# Redesigning a nanobody against DA05R1

The target is the designed protein DA05R1: ADENIAKFEKAYKKAEELNQGELMGRALYNIGLEKNKMGKAREAAEYFFRAAIVFYKEHDTDGLRRAAKSLKEAITAIPEEEGRKEAKEMAKKAEEWLQAEQNN

The starting nanobody, with both chains numbered sequentially: QVQLVESGGGLVRPGGSLRLSCAASGSISNFFALGWYRQAPGKQRELVARILIYGITNYADSVKGRFTISRDNAKNAVYLQMNSLKPEDTAVYYCNAESLVSGDLQYWGQGTQVTVSS

Co-folded model of the target and the binder:
Amino acid sequence: ADENIAKFEKAYKKAEELNQGELMGRALYNIGLEKNKMGKAREAAEYFFRAAIVFYKEHDTDGLRRAAKSLKEAITAIPEEEGRKEAKEMAKKAEEWLQAEQNN
Amino acid sequence: QVQLVESGGGLVRPGGSLRLSCAASGSISNFFALGWYRQAPGKQRELVARILIYGITNYADSVKGRFTISRDNAKNAVYLQMNSLKPEDTAVYYCNAESLVSGDLQYWGQGTQVTVSS
Repeated sequence: ADENIAKFEKAYKKAEELNQGELMGRALYNIGLEKNKMGKAREAAEYFFRAAIVFYKEHDTDGLRRAAKSLKEAITAIPEEEGRKEAKEMAKKAEEWLQAEQNN
Repeated sequence: QVQLVESGGGLVRPGGSLRLSCAASGSISNFFALGWYRQAPGKQRELVARILIYGITNYADSVKGRFTISRDNAKNAVYLQMNSLKPEDTAVYYCNAESLVSGDLQYWGQGTQVTVSS
């Protein structure tokens, strides 16, 4: 429920204060999971994309892979009128980042 | 805190054009999304256009092909080019910013009036 999201938001802010980017990405990813449980697939996709941005900046390839996969999986549950096309664009960008990290 | 300052609104005839500008203050590089919303009298505020940090855009169906959102990273500003304006575009237009680092935190400008009338 919303309790878990509030907890992860607090974890994000603490990780940010401590400049712990991997923990920032994990907090965003967990919010995405909670949004998925609530049936809010578009919001989940955006949180997975926020996590992917952080994981990419931190060169956390495992985190990026997980976020990209979850983002792609969320797309099928997004109604067309709720921005499925935009979610596909986010997934494409995250996959490009993942491929770049794996080639290094 | 982020402050947003809109400009460019006004009165225009149907078929005309306007360009709205929104300048953000504060931490410029942290915006996950920037956007324009509008509210006509007696109606709910609605999304017009939104642009994510890496250029992904989303438009309301009613404005597709007529409006274009863009951003200028050097100026930390977002723009809305509005072409082929119609009377139904009459509304107060609000700039919105959503930070990457704060989940649901959103910032709003005070709004700029756009009136499309003969």

Every structure and binding outcome here comes from computation, and nothing was measured.

## 1. L52F

Q: Should L52F bind the target worse than the starting design, our current lead?

A: Yes, it is predicted to bind far worse. Leu52 in the binder's CDR2 rests against the target's Phe49 and Met90, whereas the mutant has no reliable pose. A rigid aromatic ring may be too bulky here.

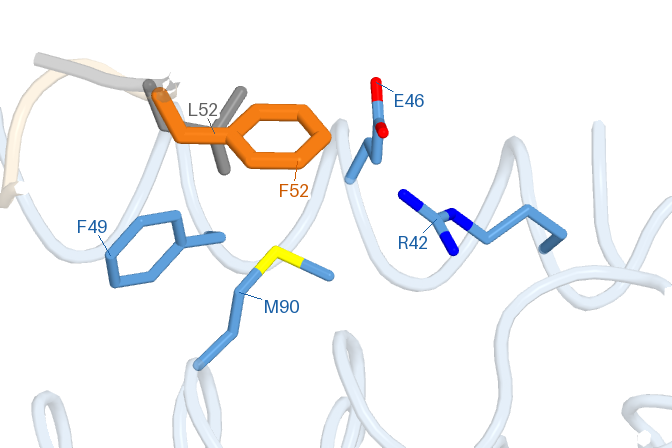
L52F overlaid on the earlier pose near target Arg42, Glu46, Phe49 and Met90, with the old side chain gray, the new one orange and target residues blue. These views use one predicted model apiece and draw its polar contacts as dashes; a bond that most other predictions lack is treated as absent in the text.

## 2. F32V and N58Y

Q: Any binding penalty from F32V with N58Y?

A: Yes, a large predicted penalty. Phe32 in CDR1 lies across target Glu46, Phe49, Arg50 and Ile53, while Asn58 in CDR2 only grazes Glu86. The mutant cannot be placed confidently. Losing the ring's broad contact is a plausible cause, but the two mutations are not separated.

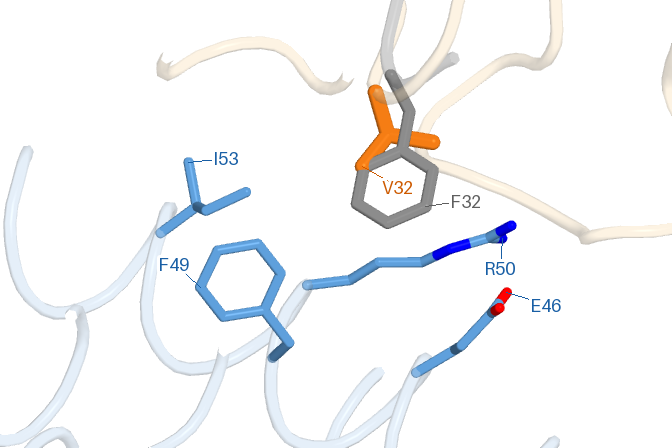
F32V beside target Glu46, Phe49, Arg50 and Ile53.

## 3. Y54N

Q: How does Y54N affect binding?

A: Very unfavourably: predicted binding falls steeply. Tyr54 in CDR2 nestles against target Ile53 and Trp97, and with asparagine no dependable pose emerges. A small polar amide is probably a poor partner for these hydrophobic side chains.

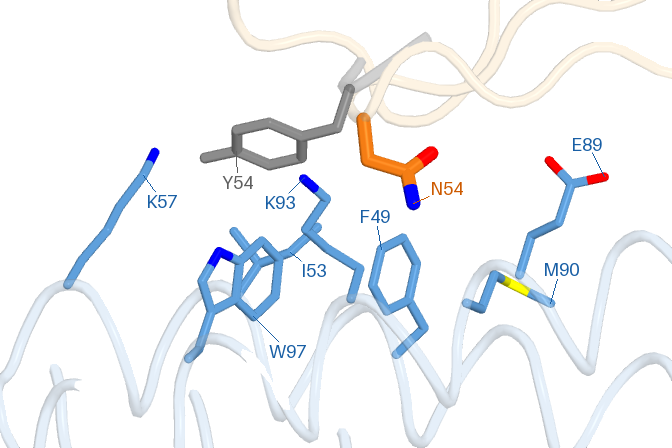
Y54N overlaid on the earlier pose, with target residues including Phe49, Ile53 and Trp97.

## 4. Y54L and N58H

Q: Should Y54L with N58H bind worse than the current lead?

A: Yes, it is expected to bind worse. Leu54 keeps target Trp97 but trades Ile53 for Lys93. His58 sits more fully against Glu86 than asparagine did and hydrogen-bonds to Arg42, while binder Phe32 loses target Phe49. Leucine may preserve part of tyrosine's hydrophobic role, though either mutation could account for the decline.

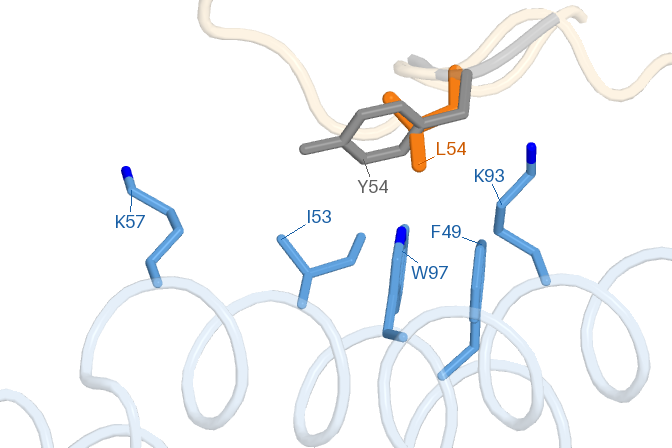
Y54L among target Phe49, Ile53, Lys57, Lys93 and Trp97.

## 5. L100M

Q: Does L100M carry a binding penalty?

A: No, it brings a predicted bonus and becomes the current lead. Like leucine, Met100 in CDR3 leans on target Arg50 and Ile53 and hydrogen-bonds to Arg50 through its backbone. Nearby, binder Val101 gains contact with target Glu9, and binder Asp104 is no longer close to that like charge. Flexible methionine may let the loop settle more comfortably.

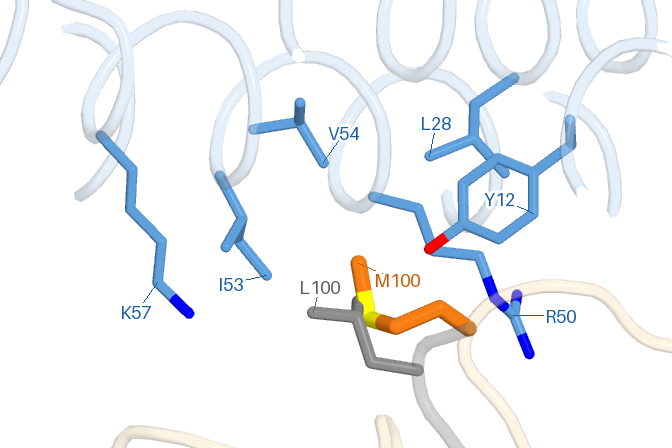
L100M with target residues including Tyr12, Arg50 and Ile53.

## 6. F32L

Q: What is the effect of F32L on binding?

A: Strongly unfavourable, the prediction says. Phenylalanine's contacts with target Glu46, Phe49, Arg50 and Ile53 give way to an uncertain pose. Leucine is hydrophobic too, which suggests that the ring's size and flat shape matter.

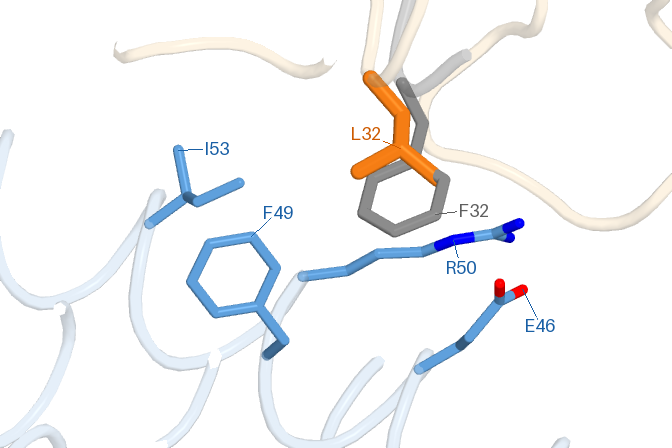
F32L beside target Glu46, Phe49, Arg50 and Ile53.

## 7. I56K and N58S

Q: Would I56K with N58S bind worse than the current lead?

A: Yes, modelled binding is weaker. Ile56 in CDR2 fits against target Phe49, Glu86, Glu89 and Met90; lysine exchanges that packing for a salt bridge with Glu89. Ser58 gives up asparagine's contact with Glu86.

Elsewhere, binder Arg50 loses its salt bridge to target Glu46, and binder Leu52 leaves Met90. New contacts, including a backbone hydrogen bond from binder Ser29 to target Lys57, apparently do not compensate. Neither mutation can be blamed alone.

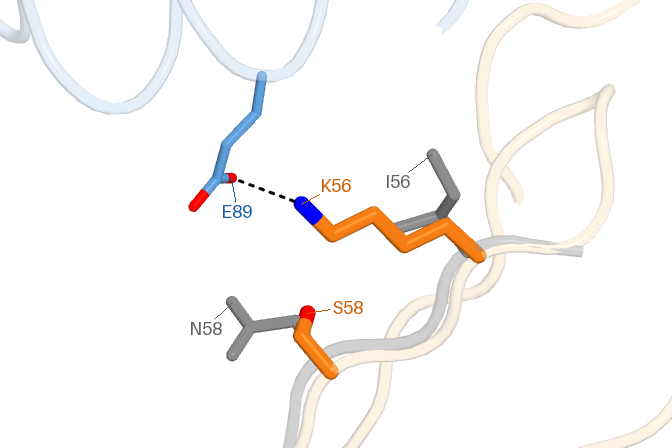
I56K and N58S with target Glu89, the old binder overlaid on the new pose.

## 8. V101G and G103S

Q: Any binding cost to V101G with G103S?

A: None; predicted binding improves, and both mutations join Met100 in the current lead. In CDR3, Val101 rested on target Glu9 and Tyr12, whereas glycine only brushes that area. Ser103 makes a backbone hydrogen bond to target Tyr47, which Gly103 merely skimmed.

Binder Ser102 loses its own backbone bond to Tyr47 but settles against Glu9, and Asp104 again approaches that glutamate. Moving the flexible glycine may help the loop fit, although the credit belongs to the pair.

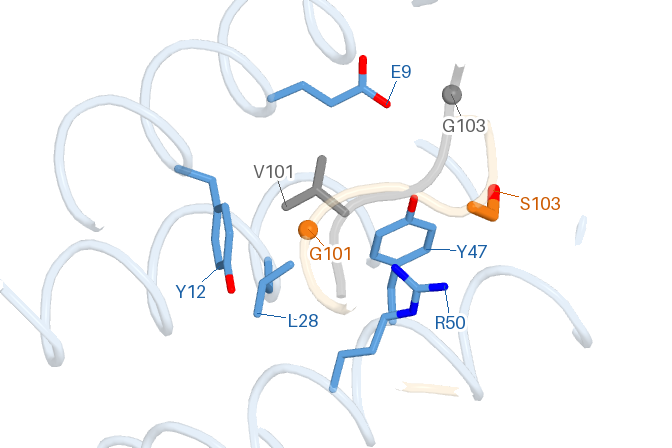
V101G and G103S near target Glu9, Tyr12, Leu28, Tyr47 and Arg50.

## 9. S103W

Q: How would you characterise the effect of S103W?

A: Unfavourable: predicted binding suffers badly. The backbone hydrogen bond to target Tyr47 disappears, and tryptophan makes only glancing contact with Tyr47 and Glu9. Binder Asp104 moves clear of Glu9, but that is not enough. The bulky indole probably keeps the loop from lying close.

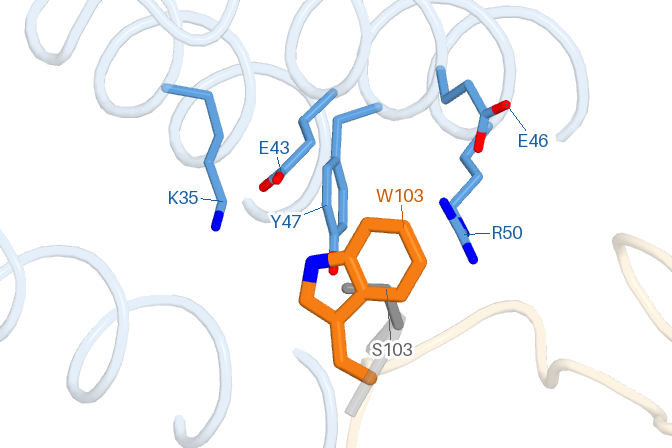
S103W with target Lys35, Glu43, Glu46, Tyr47 and Arg50.

## 10. E98N

Q: Should E98N bind worse than the current lead?

A: Yes, it is predicted to be weaker. Glu98 in CDR3 forms a salt bridge with target Arg50, despite sitting near the negative Glu46. Neutral asparagine avoids that repulsion but offers Arg50 only a hydrogen bond. Binder Ile56 also loses Glu86, and Ser102 its packing against Glu9. The salt bridge seems worth the repulsion.

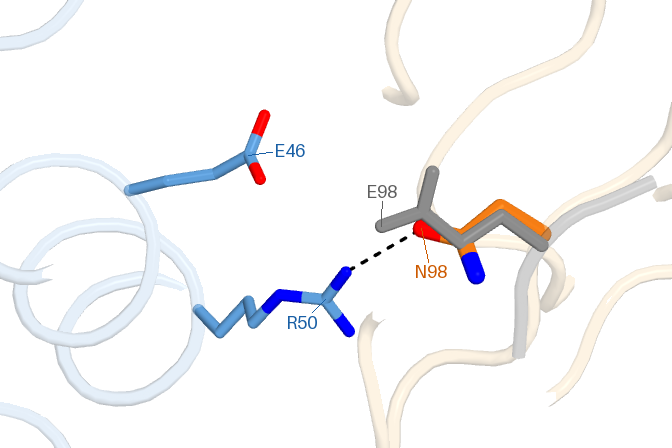
E98N beside target Glu46 and Arg50.

## 11. I56H

Q: Is there a binding penalty from I56H?

A: Yes, a heavy one in the prediction. Histidine hydrogen-bonds to target Glu89 but abandons isoleucine's packing against Phe49, Glu86, Glu89 and Met90. Binder Leu52 loses Met90 as well. As with the lysine design, a polar link appears to be a poor trade for a snug hydrophobic fit.

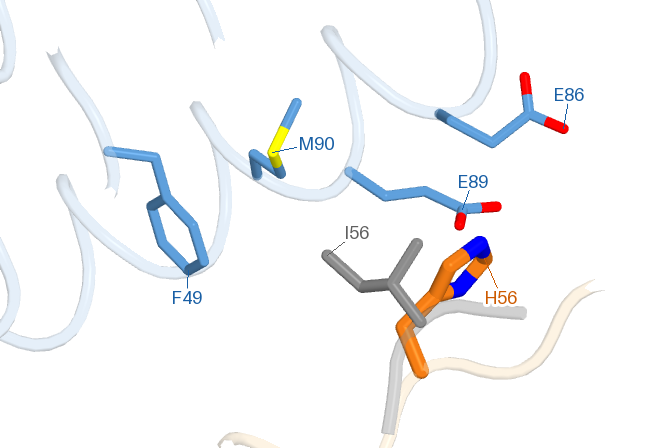
I56H among target Phe49, Glu86, Glu89 and Met90.

## 12. F32S

Q: What does F32S do to binding?

A: Computed binding suffers greatly. Serine touches and hydrogen-bonds to target Arg50, but lacks the ring's contacts with Glu46, Phe49 and Ile53. Binder Met100 also loses target Ile53, so Phe32 may help organise the packing around it.

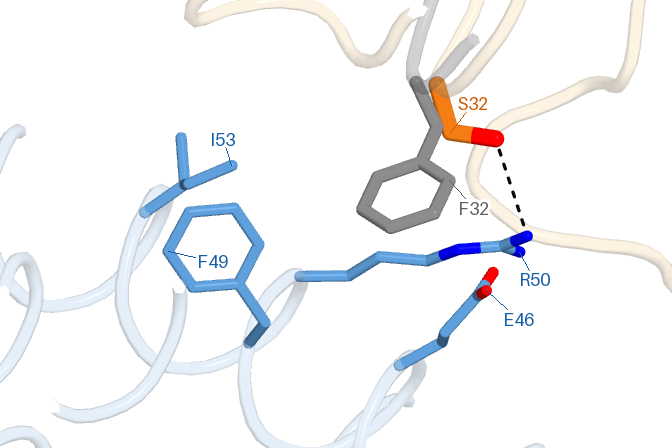
F32S beside target Glu46, Phe49, Arg50 and Ile53.

## 13. I53L

Q: Would I53L bind worse than the current lead?

A: No, it is predicted to bind better and takes over as the current lead. Both isoleucine and leucine at this CDR2 position contact the target's own Ile53. The listed difference lies elsewhere, where binder Met100 now reaches target Tyr12. Leucine's different branching might seat the binder better, but the contacts do not fully explain the gain.

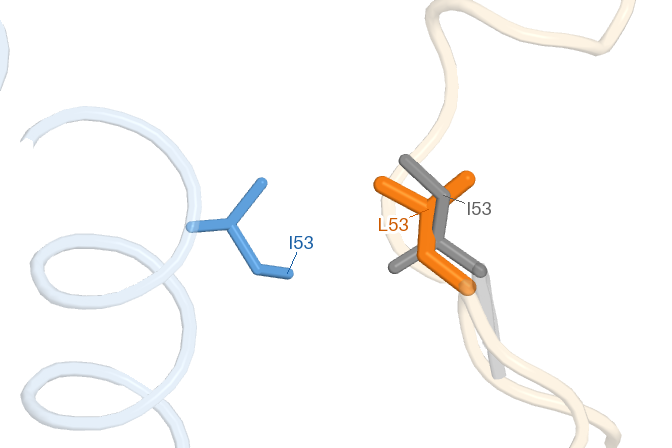
The binder's I53L mutation beside target Ile53.

## 14. R50S

Q: Any binding penalty from R50S?

A: Yes, a severe predicted penalty. The binder's Arg50 in CDR2 forms a salt bridge with target Glu46 while lying near the positive Arg42. Serine makes no lasting contact. CDR3 loosens too: Met100 leaves target Tyr12, Ser102 loses its packing against Glu9, and Ser103 loses a hydrogen bond to Tyr47. The salt bridge may steady the wider interface.

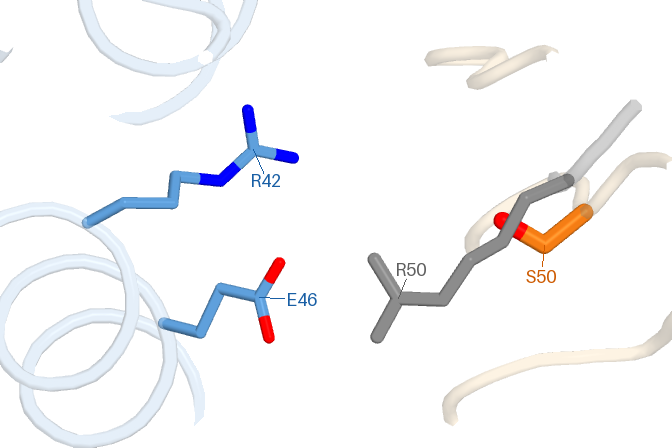
The binder's R50S mutation near target Arg42 and Glu46.

## 15. F32Y

Q: How does F32Y affect binding?

A: Very unfavourably, according to the model. Tyrosine keeps the ring that lay across target Glu46, Phe49, Arg50 and Ile53, yet yields no trustworthy pose. Its hydroxyl may lack room or a partner. Together with the smaller substitutions, this suggests a site closely matched to phenylalanine.

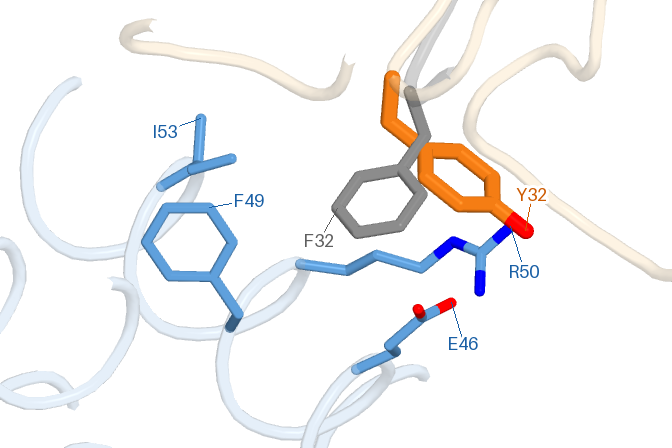
F32Y overlaid on the earlier pose beside target Glu46, Phe49, Arg50 and Ile53.

## 16. M100W and S102W

Q: Should M100W with S102W bind worse than the current lead?

A: Yes, it is expected to bind far worse. Met100 contacts target Tyr12, Arg50 and Ile53, and Ser102 touches and hydrogen-bonds to Glu9. With both replaced, the binder's position becomes uncertain. The tryptophans may crowd the loop, though their separate effects are unknown.

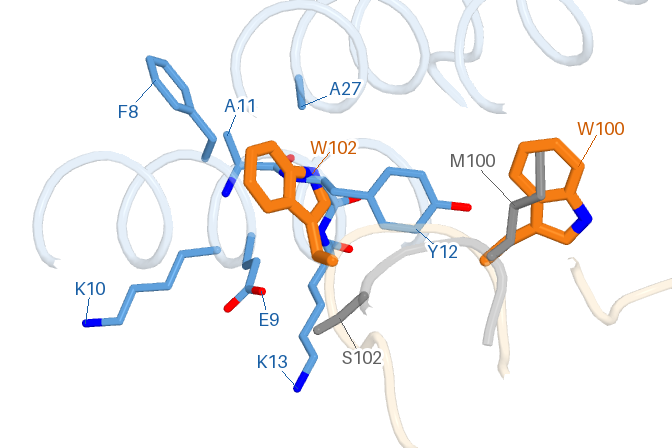
M100W and S102W overlaid on the earlier pose, with target residues including Phe8, Glu9, Tyr12 and Lys13.

## What DA05R1 wants from a binder

The best is design 13, which carries I53L, L100M, V101G and G103S. It has a confidently modelled interface and is predicted to bind far better than the start.

Its sequence is: QVQLVESGGGLVRPGGSLRLSCAASGSISNFFALGWYRQAPGKQRELVARILLYGITNYADSVKGRFTISRDNAKNAVYLQMNSLKPEDTAVYYCNAESMGSSDLQYWGQGTQVTVSS

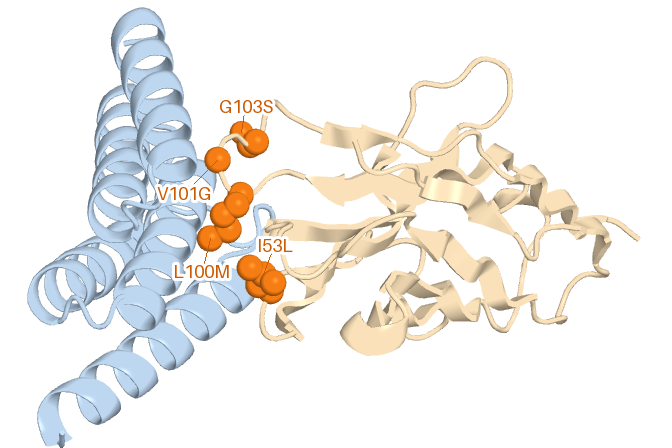
The final complex, with the target pale blue, the binder pale orange and side chains that differ from the start as orange spheres.

The predictions favor closely fitted hydrophobic side chains against the target's helices. On the binder, that means Phe32 over target Phe49 and Ile53, Leu52 against Met90, Leu53 against Ile53, Tyr54 against Ile53 and Trp97, and Ile56 by Phe49 and Met90.

They also favor keeping both salt bridges, binder Arg50 to target Glu46 and binder Glu98 to target Arg50, despite the like charges nearby. In CDR3, they prefer flexible Met100 followed by small residues: Gly101, Ser102 bonding to target Glu9, and Ser103 bonding to Tyr47. The backbones of binder Ser99 and Met100 also hold target Arg50.

The predictions argue against replacing Phe32, enlarging Leu52, putting polar side chains at binder positions 54 or 56, and loading the CDR3 tip with tryptophan. A new hydrogen bond or salt bridge is not expected to pay here if it costs well-fitted packing.